Side-chain changes in a minibinder against a streptococcal acetyltransferase

The surface this binder covers on its target, a GNAT family acetyltransferase from Streptococcus, is a largely hydrophobic stretch of strands and flanking helices with charged residues around its rim. All structures and binding effects here are computed, and none comes from an experiment.

Target sequence: MESLANDLVDCPPGKELSDKYFLGFWDKERLVAILDLIDGYPTEDTAYIGLFMVDSRLAGQGLGSKIIAELLSQLATHFKKVRLGYVESNPQASHFWSKVGFCPTGEVKELAGKTIVIAEYALDEY

Starting binder, 71 residues: MKIKSIYLVEVRIRRVDEDTYKLEMDFEDLDGDSFYVSFEVESKEDAKEIFKKIAKAADEKRKEKKSDLWR

Predicted structure:
């Protein structure tokens, strides 16, 4: 299995550990994915995904898309946007996030010798 | 599908064959229930990088002990 979101943000200025969540996703009794979330970064109406990993035996079966769709549904009651970064040179990540509806903002970061594409999903446009 | 806060209890990196490593992790939720998950990665360097990211995120959350993102 490969990480689909790979821009783990440390506690940036103005954010505390209480703003960070490490989440598990269960399909019945099985833990199938893990995700790092920051509440209110870079703005209070934005949730940021720092890490998203799905069990590799379930990759390619649409499970990641189902997980993100469920997460987005639950975030929509508290946030207006979801924001993340993925490694530019990872075509699986680029394809995945585009397919679920994330759009590159045009921003990029350089991190550990890799280029990170920043993308967002607007939660309140439906 | 159920979504809950989890905490990293232990991580182990184990070589499975020449080019394959297994990243084995034990997690807990706030109720104290334990969960196991493992990932296969194709290099030791990737396994170390992923471990650092997960440990950092999980350790930071454990200190705060939050149960849900939205209340």

Each candidate alters the parent sequence, meaning the best binder so far. Changes always refer to binder residues.

Binder F35, in the fourth strand, rests against target W26. Should I expect F35M to leave binding intact, or alter it?

Prediction: Alter it, for the worse. The candidate cannot be placed reliably on the target, so its contacts are unknown. A flat ring may suit the tryptophan better than a flexible chain does.

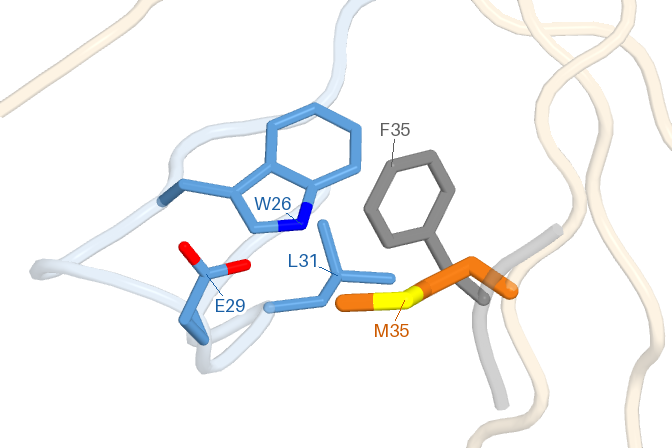
F35M near target W26, E29 and L31, with the old side chain gray, the new one orange and target residues blue. The close-ups each come from a single predicted structure, whose polar contacts are dashed; the text counts only contacts that most of the models share.

Binder F39, in the same strand, touches target M1, I34 and M53. Does the F39I candidate bind less well than the parent sequence?

Prediction: Yes, less well. Isoleucine keeps only target M53, and binder V37 loses target L31. In this setting, the smaller side chain seems to leave the strand loosely packed.

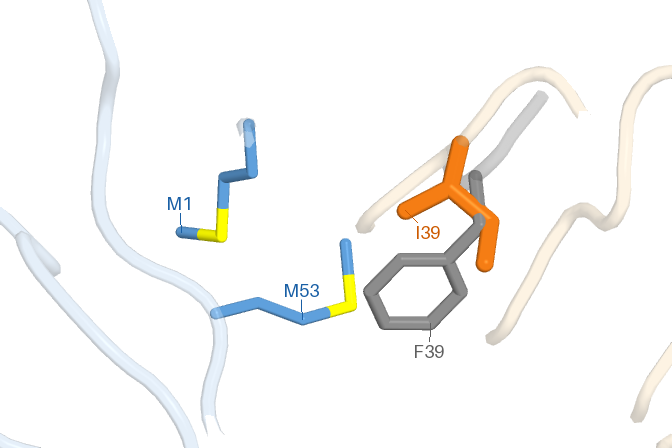
F39I near target M1 and M53, with the old binder overlaid on the new pose.

Binder K4, in the first strand, lies against target W26 and forms a backbone hydrogen bond with target G24. How does K4Y compare with the parent sequence?

Prediction: It probably underperforms. No dependable bound arrangement emerges, so contacts cannot explain the loss.

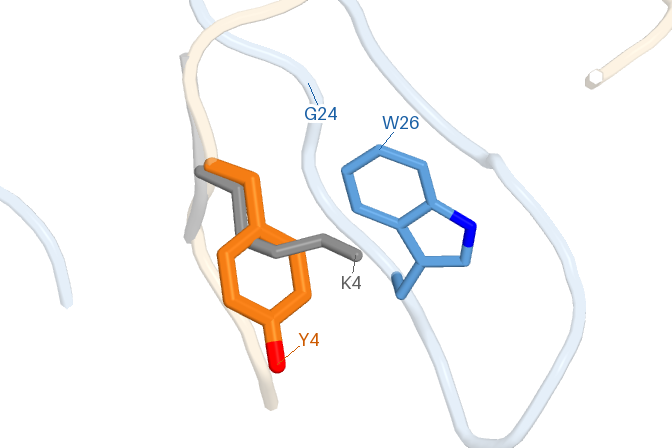
K4Y beside target G24 and W26.

Binder V37, in the fourth strand, touches target L31. Would V37L hurt how the binder sticks?

Prediction: No, it should help. Leucine reaches target V32, I34 and D55 as well as L31, suggesting that its extra length fills this mostly hydrophobic patch better. V37L is carried forward.

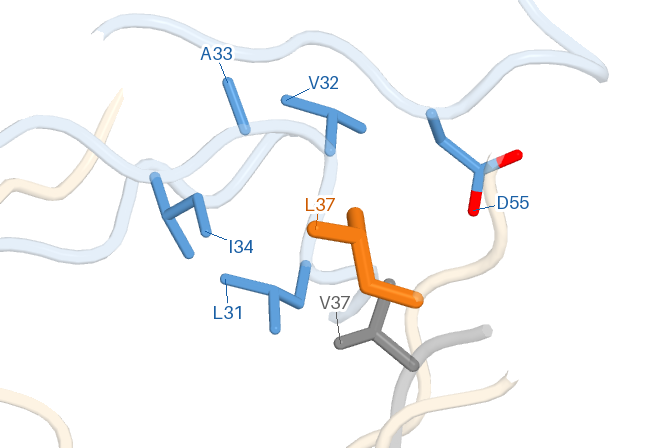
V37L among target L31, V32, I34 and D55.

Binder L37 now occupies that patch, while K56 in the binder's helix forms a salt bridge with target D10. Can I order L37F with K56R without worrying about losing binding?

Prediction: Yes, binding should hold steady. Phenylalanine adds target A33 and M53, but arginine finds no lasting partner. Gain and loss may cancel, or neither may matter much. The parent sequence stays.

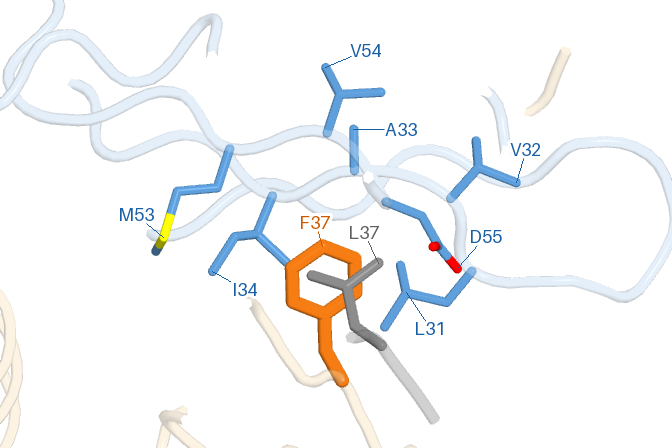
L37F among target L31, A33, I34 and M53.

Binder K2, in the first strand, pairs its backbone with target W26. Binder I6, in the following loop, pairs with target F22 and also touches L23, G24, W26 and L31. Should I expect K2L with I6L to preserve binding, or shift it?

Prediction: Shift it, for the worse. Both backbone bonds survive, but L6 loses target L23, and binder S38 loses its hydrogen bond to target D55. Isoleucine's shape may fit better, though either change could be responsible.

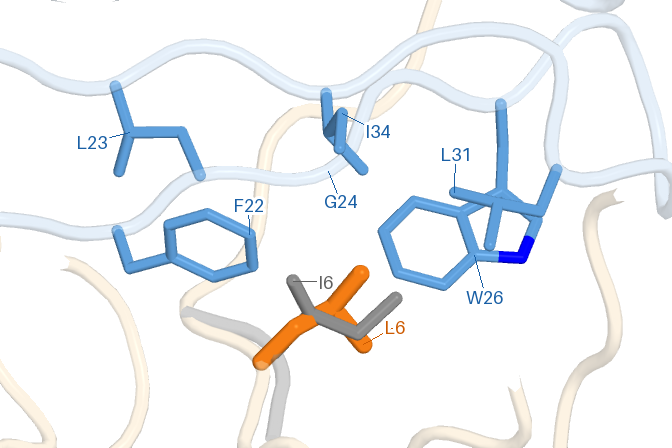
I6L among target F22, L23, W26 and L31.

Binder W70, in the tail, nestles among target Y21, L37, Q74, L75, H78 and F79. Does the W70F candidate bind less well than the parent sequence?

Prediction: Yes, weaker binding is expected. Phenylalanine retains only target Q74, L75 and H78, and the binder's fourth strand loses hydrogen bonds to target D55 and S56. In this pose, the smaller ring may fill the hollow poorly.

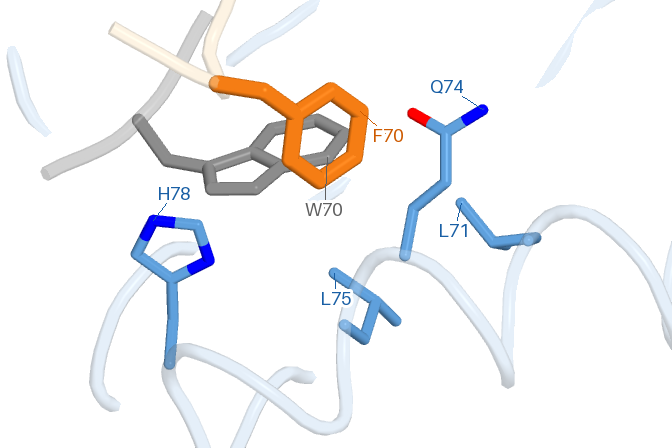
W70F near target Q74, L75 and H78, with the old binder overlaid on the new pose.

Binder Y36, in the fourth strand, leans on target R57. How does Y36E fare against the parent sequence?

Prediction: It probably outperforms it. Glutamate only grazes target L31, D55 and R57, while binder S38 gains contact with R57. Charge attraction is conceivable, but these faint contacts do not explain the gain. Y36E is carried forward.

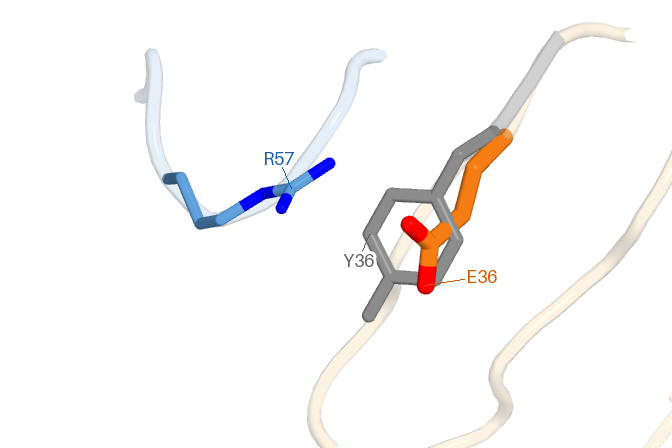
Y36E beside target R57.

Binder K52, in the helix, has no consistent contact with the target. Would K52R hurt binding?

Prediction: No, likely no real effect. Arginine also stays clear of the target and keeps the same charge, which probably explains the tie. The change is not kept.

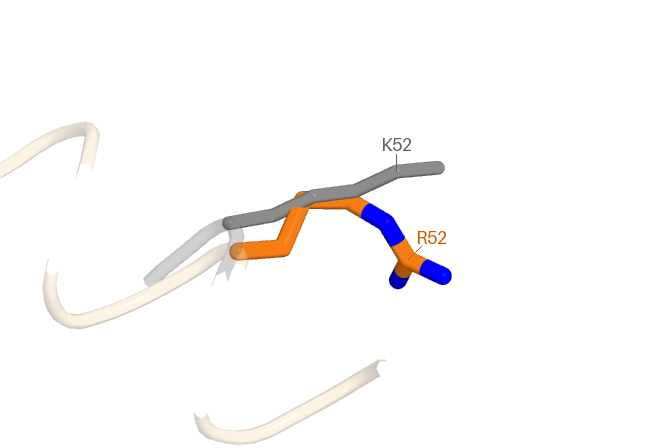
K52R, with no target residue near enough to show.

Binder W70 now sits among target L23, L37, L71, Q74, L75, H78 and F79. Can I order W70F in the current parent sequence without losing binding?

Prediction: Yes, binding should hold steady. This time phenylalanine reaches target L23, L37, L71 and L75. Settling among these leucines may make up for its size, so the cost of a change appears to depend on its context. Tryptophan stays.

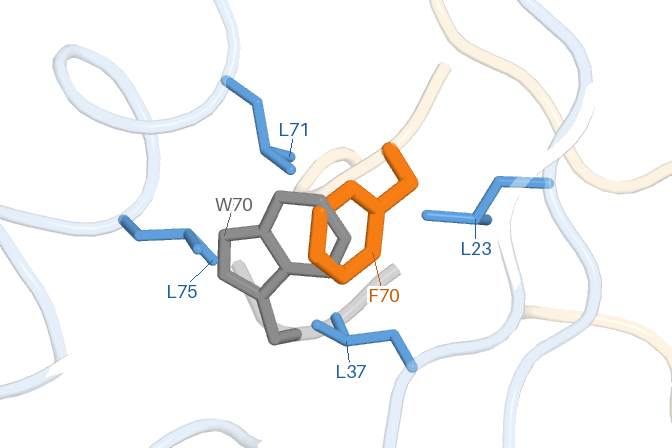
W70F among target L23, L37, L71 and L75, with the old binder overlaid on the new pose.

Binder R71, at the chain's end, touches target H78. Should I expect R71T to leave binding intact, or alter it?

Prediction: Leave it intact. Threonine makes no lasting target contact, suggesting that the arginine contributes little. The parent sequence is retained.

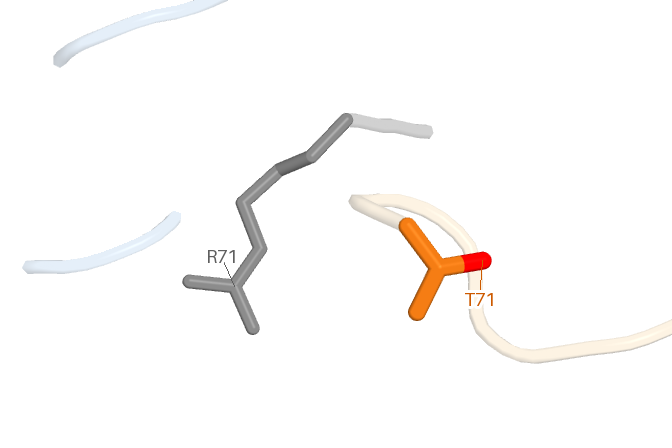
R71T, with the old binder overlaid on the new pose and no target residue close enough to show.

Binder E36 brushes target L31, D55 and R57, and A57 in the binder's helix fits against target V9, F22 and D36. Does the candidate with E36T and A57R bind less well than the parent sequence?

Prediction: Yes, less well. Threonine's contacts remain faint. The new arginine forms a salt bridge with target D36, but loses target V9 and F22 and approaches the positive target K20. Crowding and repulsion are plausible causes, although E36T may contribute.

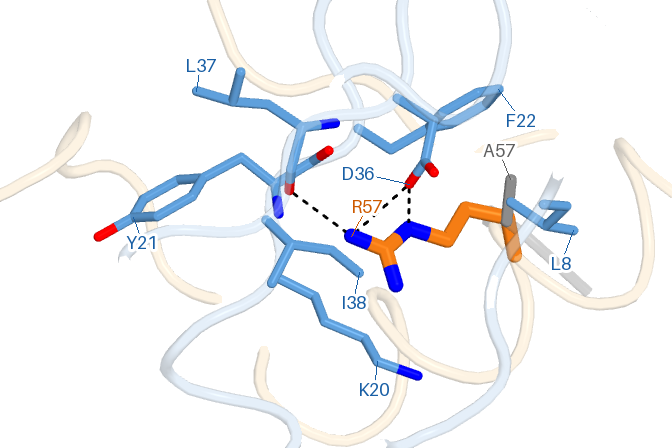
A57R near target K20, F22 and D36.

Binder I6 sits against target F22, L23, G24, W26 and L31, and binder L37 against target L31, V32, I34 and D55. How does I6E with L37F compare with the parent sequence?

Prediction: It probably underperforms by a wide margin, and no trustworthy complex emerges. Burying a charge in hydrophobic surroundings is costly, and L37F is tolerated alongside K56R, so I6E is the likelier cause, though it is not tested alone.

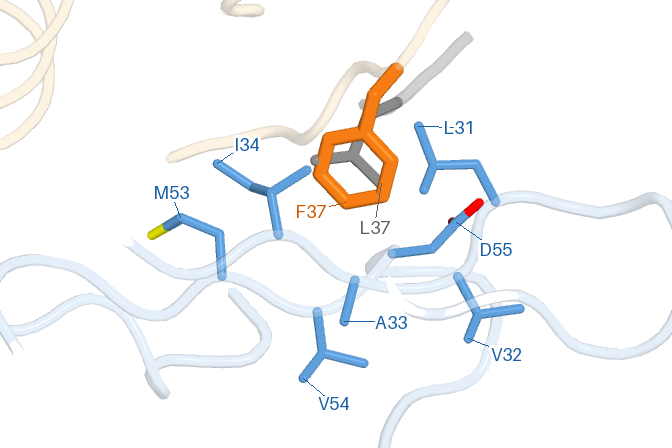
L37F near target L31, V32, I34 and D55.

Binder F35 touches target W26 and L31, and binder R71 touches target H78. Would F35H with R71N hurt how the binder sticks?

Prediction: No, the pair should help. Histidine keeps both contacts and adds a hydrogen bond to target W26, while asparagine has no stable partner. A polar ring may preserve the flat shape that methionine lacks while adding a bond, but the two changes cannot be credited separately. Both are carried forward.

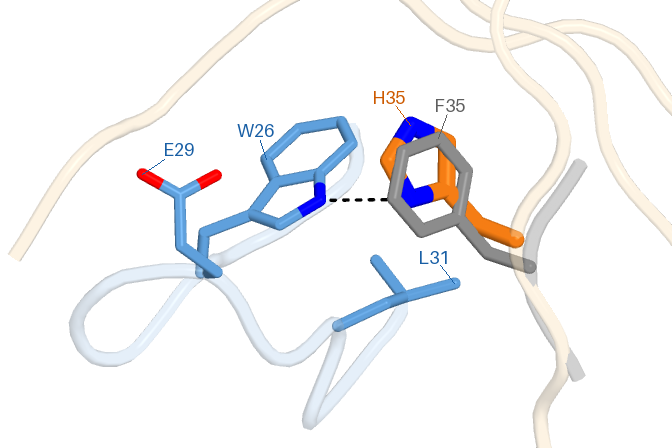
F35H near target W26, E29 and L31.

Binder F39 now touches target A5 and M53, and K61 in the binder's helix touches target K20. Can I order F39I with K61A without worrying about losing binding?

Prediction: Yes, binding should improve. Isoleucine keeps target M53, alanine settles against target Y21 and F22, and binder I54 gains target L51. Removing a lysine beside target K20 may let the helix sit more snugly. F39I alone is unfavorable in the starting binder, but the parent sequence now differs, so the credit remains uncertain. Both are carried forward.

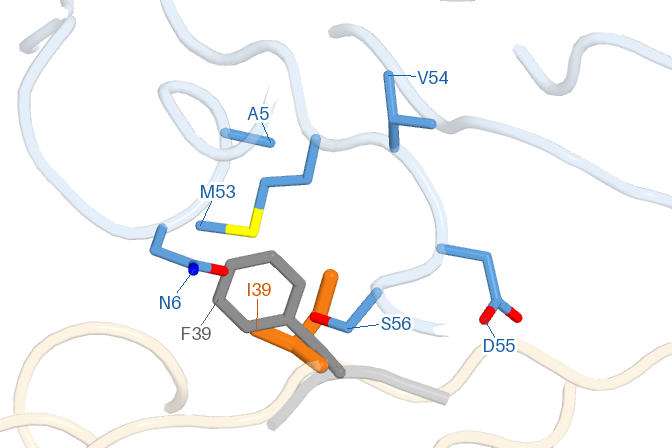
F39I near target A5, N6 and M53.

Binder E36 now forms a salt bridge with target R57. Should I expect E36K to leave binding intact, or alter it?

Prediction: Leave it intact. Lysine loses the bridge and only skims target L31 and D55. The bridge therefore seems dispensable, and the gain from Y36E may owe more to removing tyrosine than to adding negative charge. Glutamate stays.

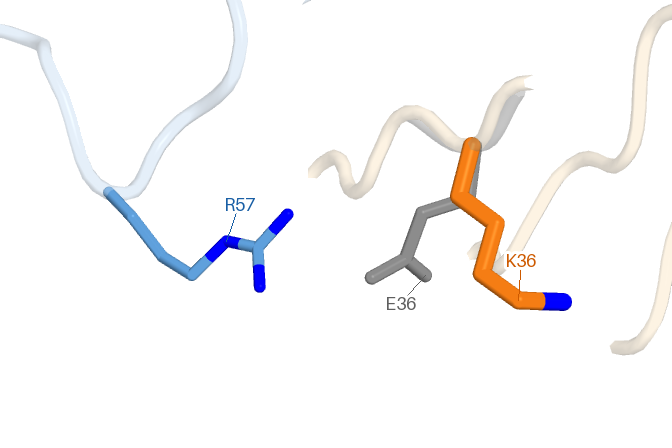
E36K beside target R57.

The best design carries F35H, Y36E, V37L, F39I, K61A and R71N. It is predicted to be far better than the starting binder, with a confidently modelled interface.

Final sequence: MKIKSIYLVEVRIRRVDEDTYKLEMDFEDLDGDSHELSIEVESKEDAKEIFKKIAKAADEARKEKKSDLWN

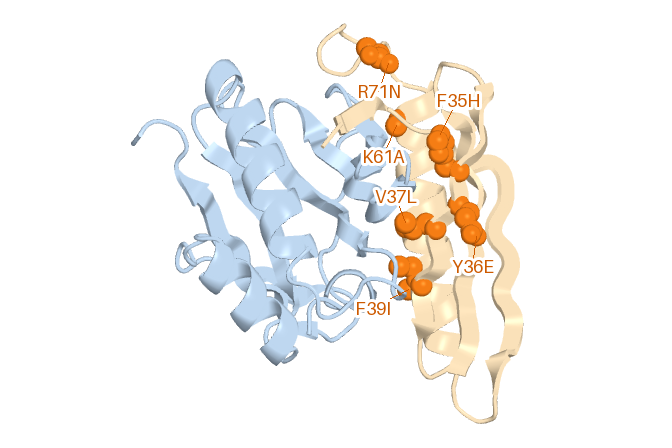
The final complex, with the target pale blue, the binder pale orange and side chains that differ from the start as orange spheres.

The predictions favor a binder that combines backbone pairing with close hydrophobic packing. Binder K2, K4 and I6 pair with the target strand spanning F22 to W26, while binder S38 and E40 hydrogen-bond to the target loop at D55 and S56. Binder I3, F27, I50 and I54 supply nonpolar contacts, though none is varied here.

Among the varied binder positions, the favored designs have isoleucine at 6, leucine at 37 against target L31 and I34, and a ring at 35, with histidine able to bond to target W26. They have alanines at 57 and 61 over target F22, a hydrophobic residue at 39 against target M53, and a large aromatic at 70, where tryptophan is the safer choice. Several of these preferences rest on paired changes. Position 36 accepts either charge, and 52 and 71 tolerate the changes tried.

The predictions argue against methionine at 35 and tyrosine at 4 or 36. With less certainty, they also disfavor a charge at 6, the K2L and I6L pair, and a bulky positive residue at 57 beside target K20.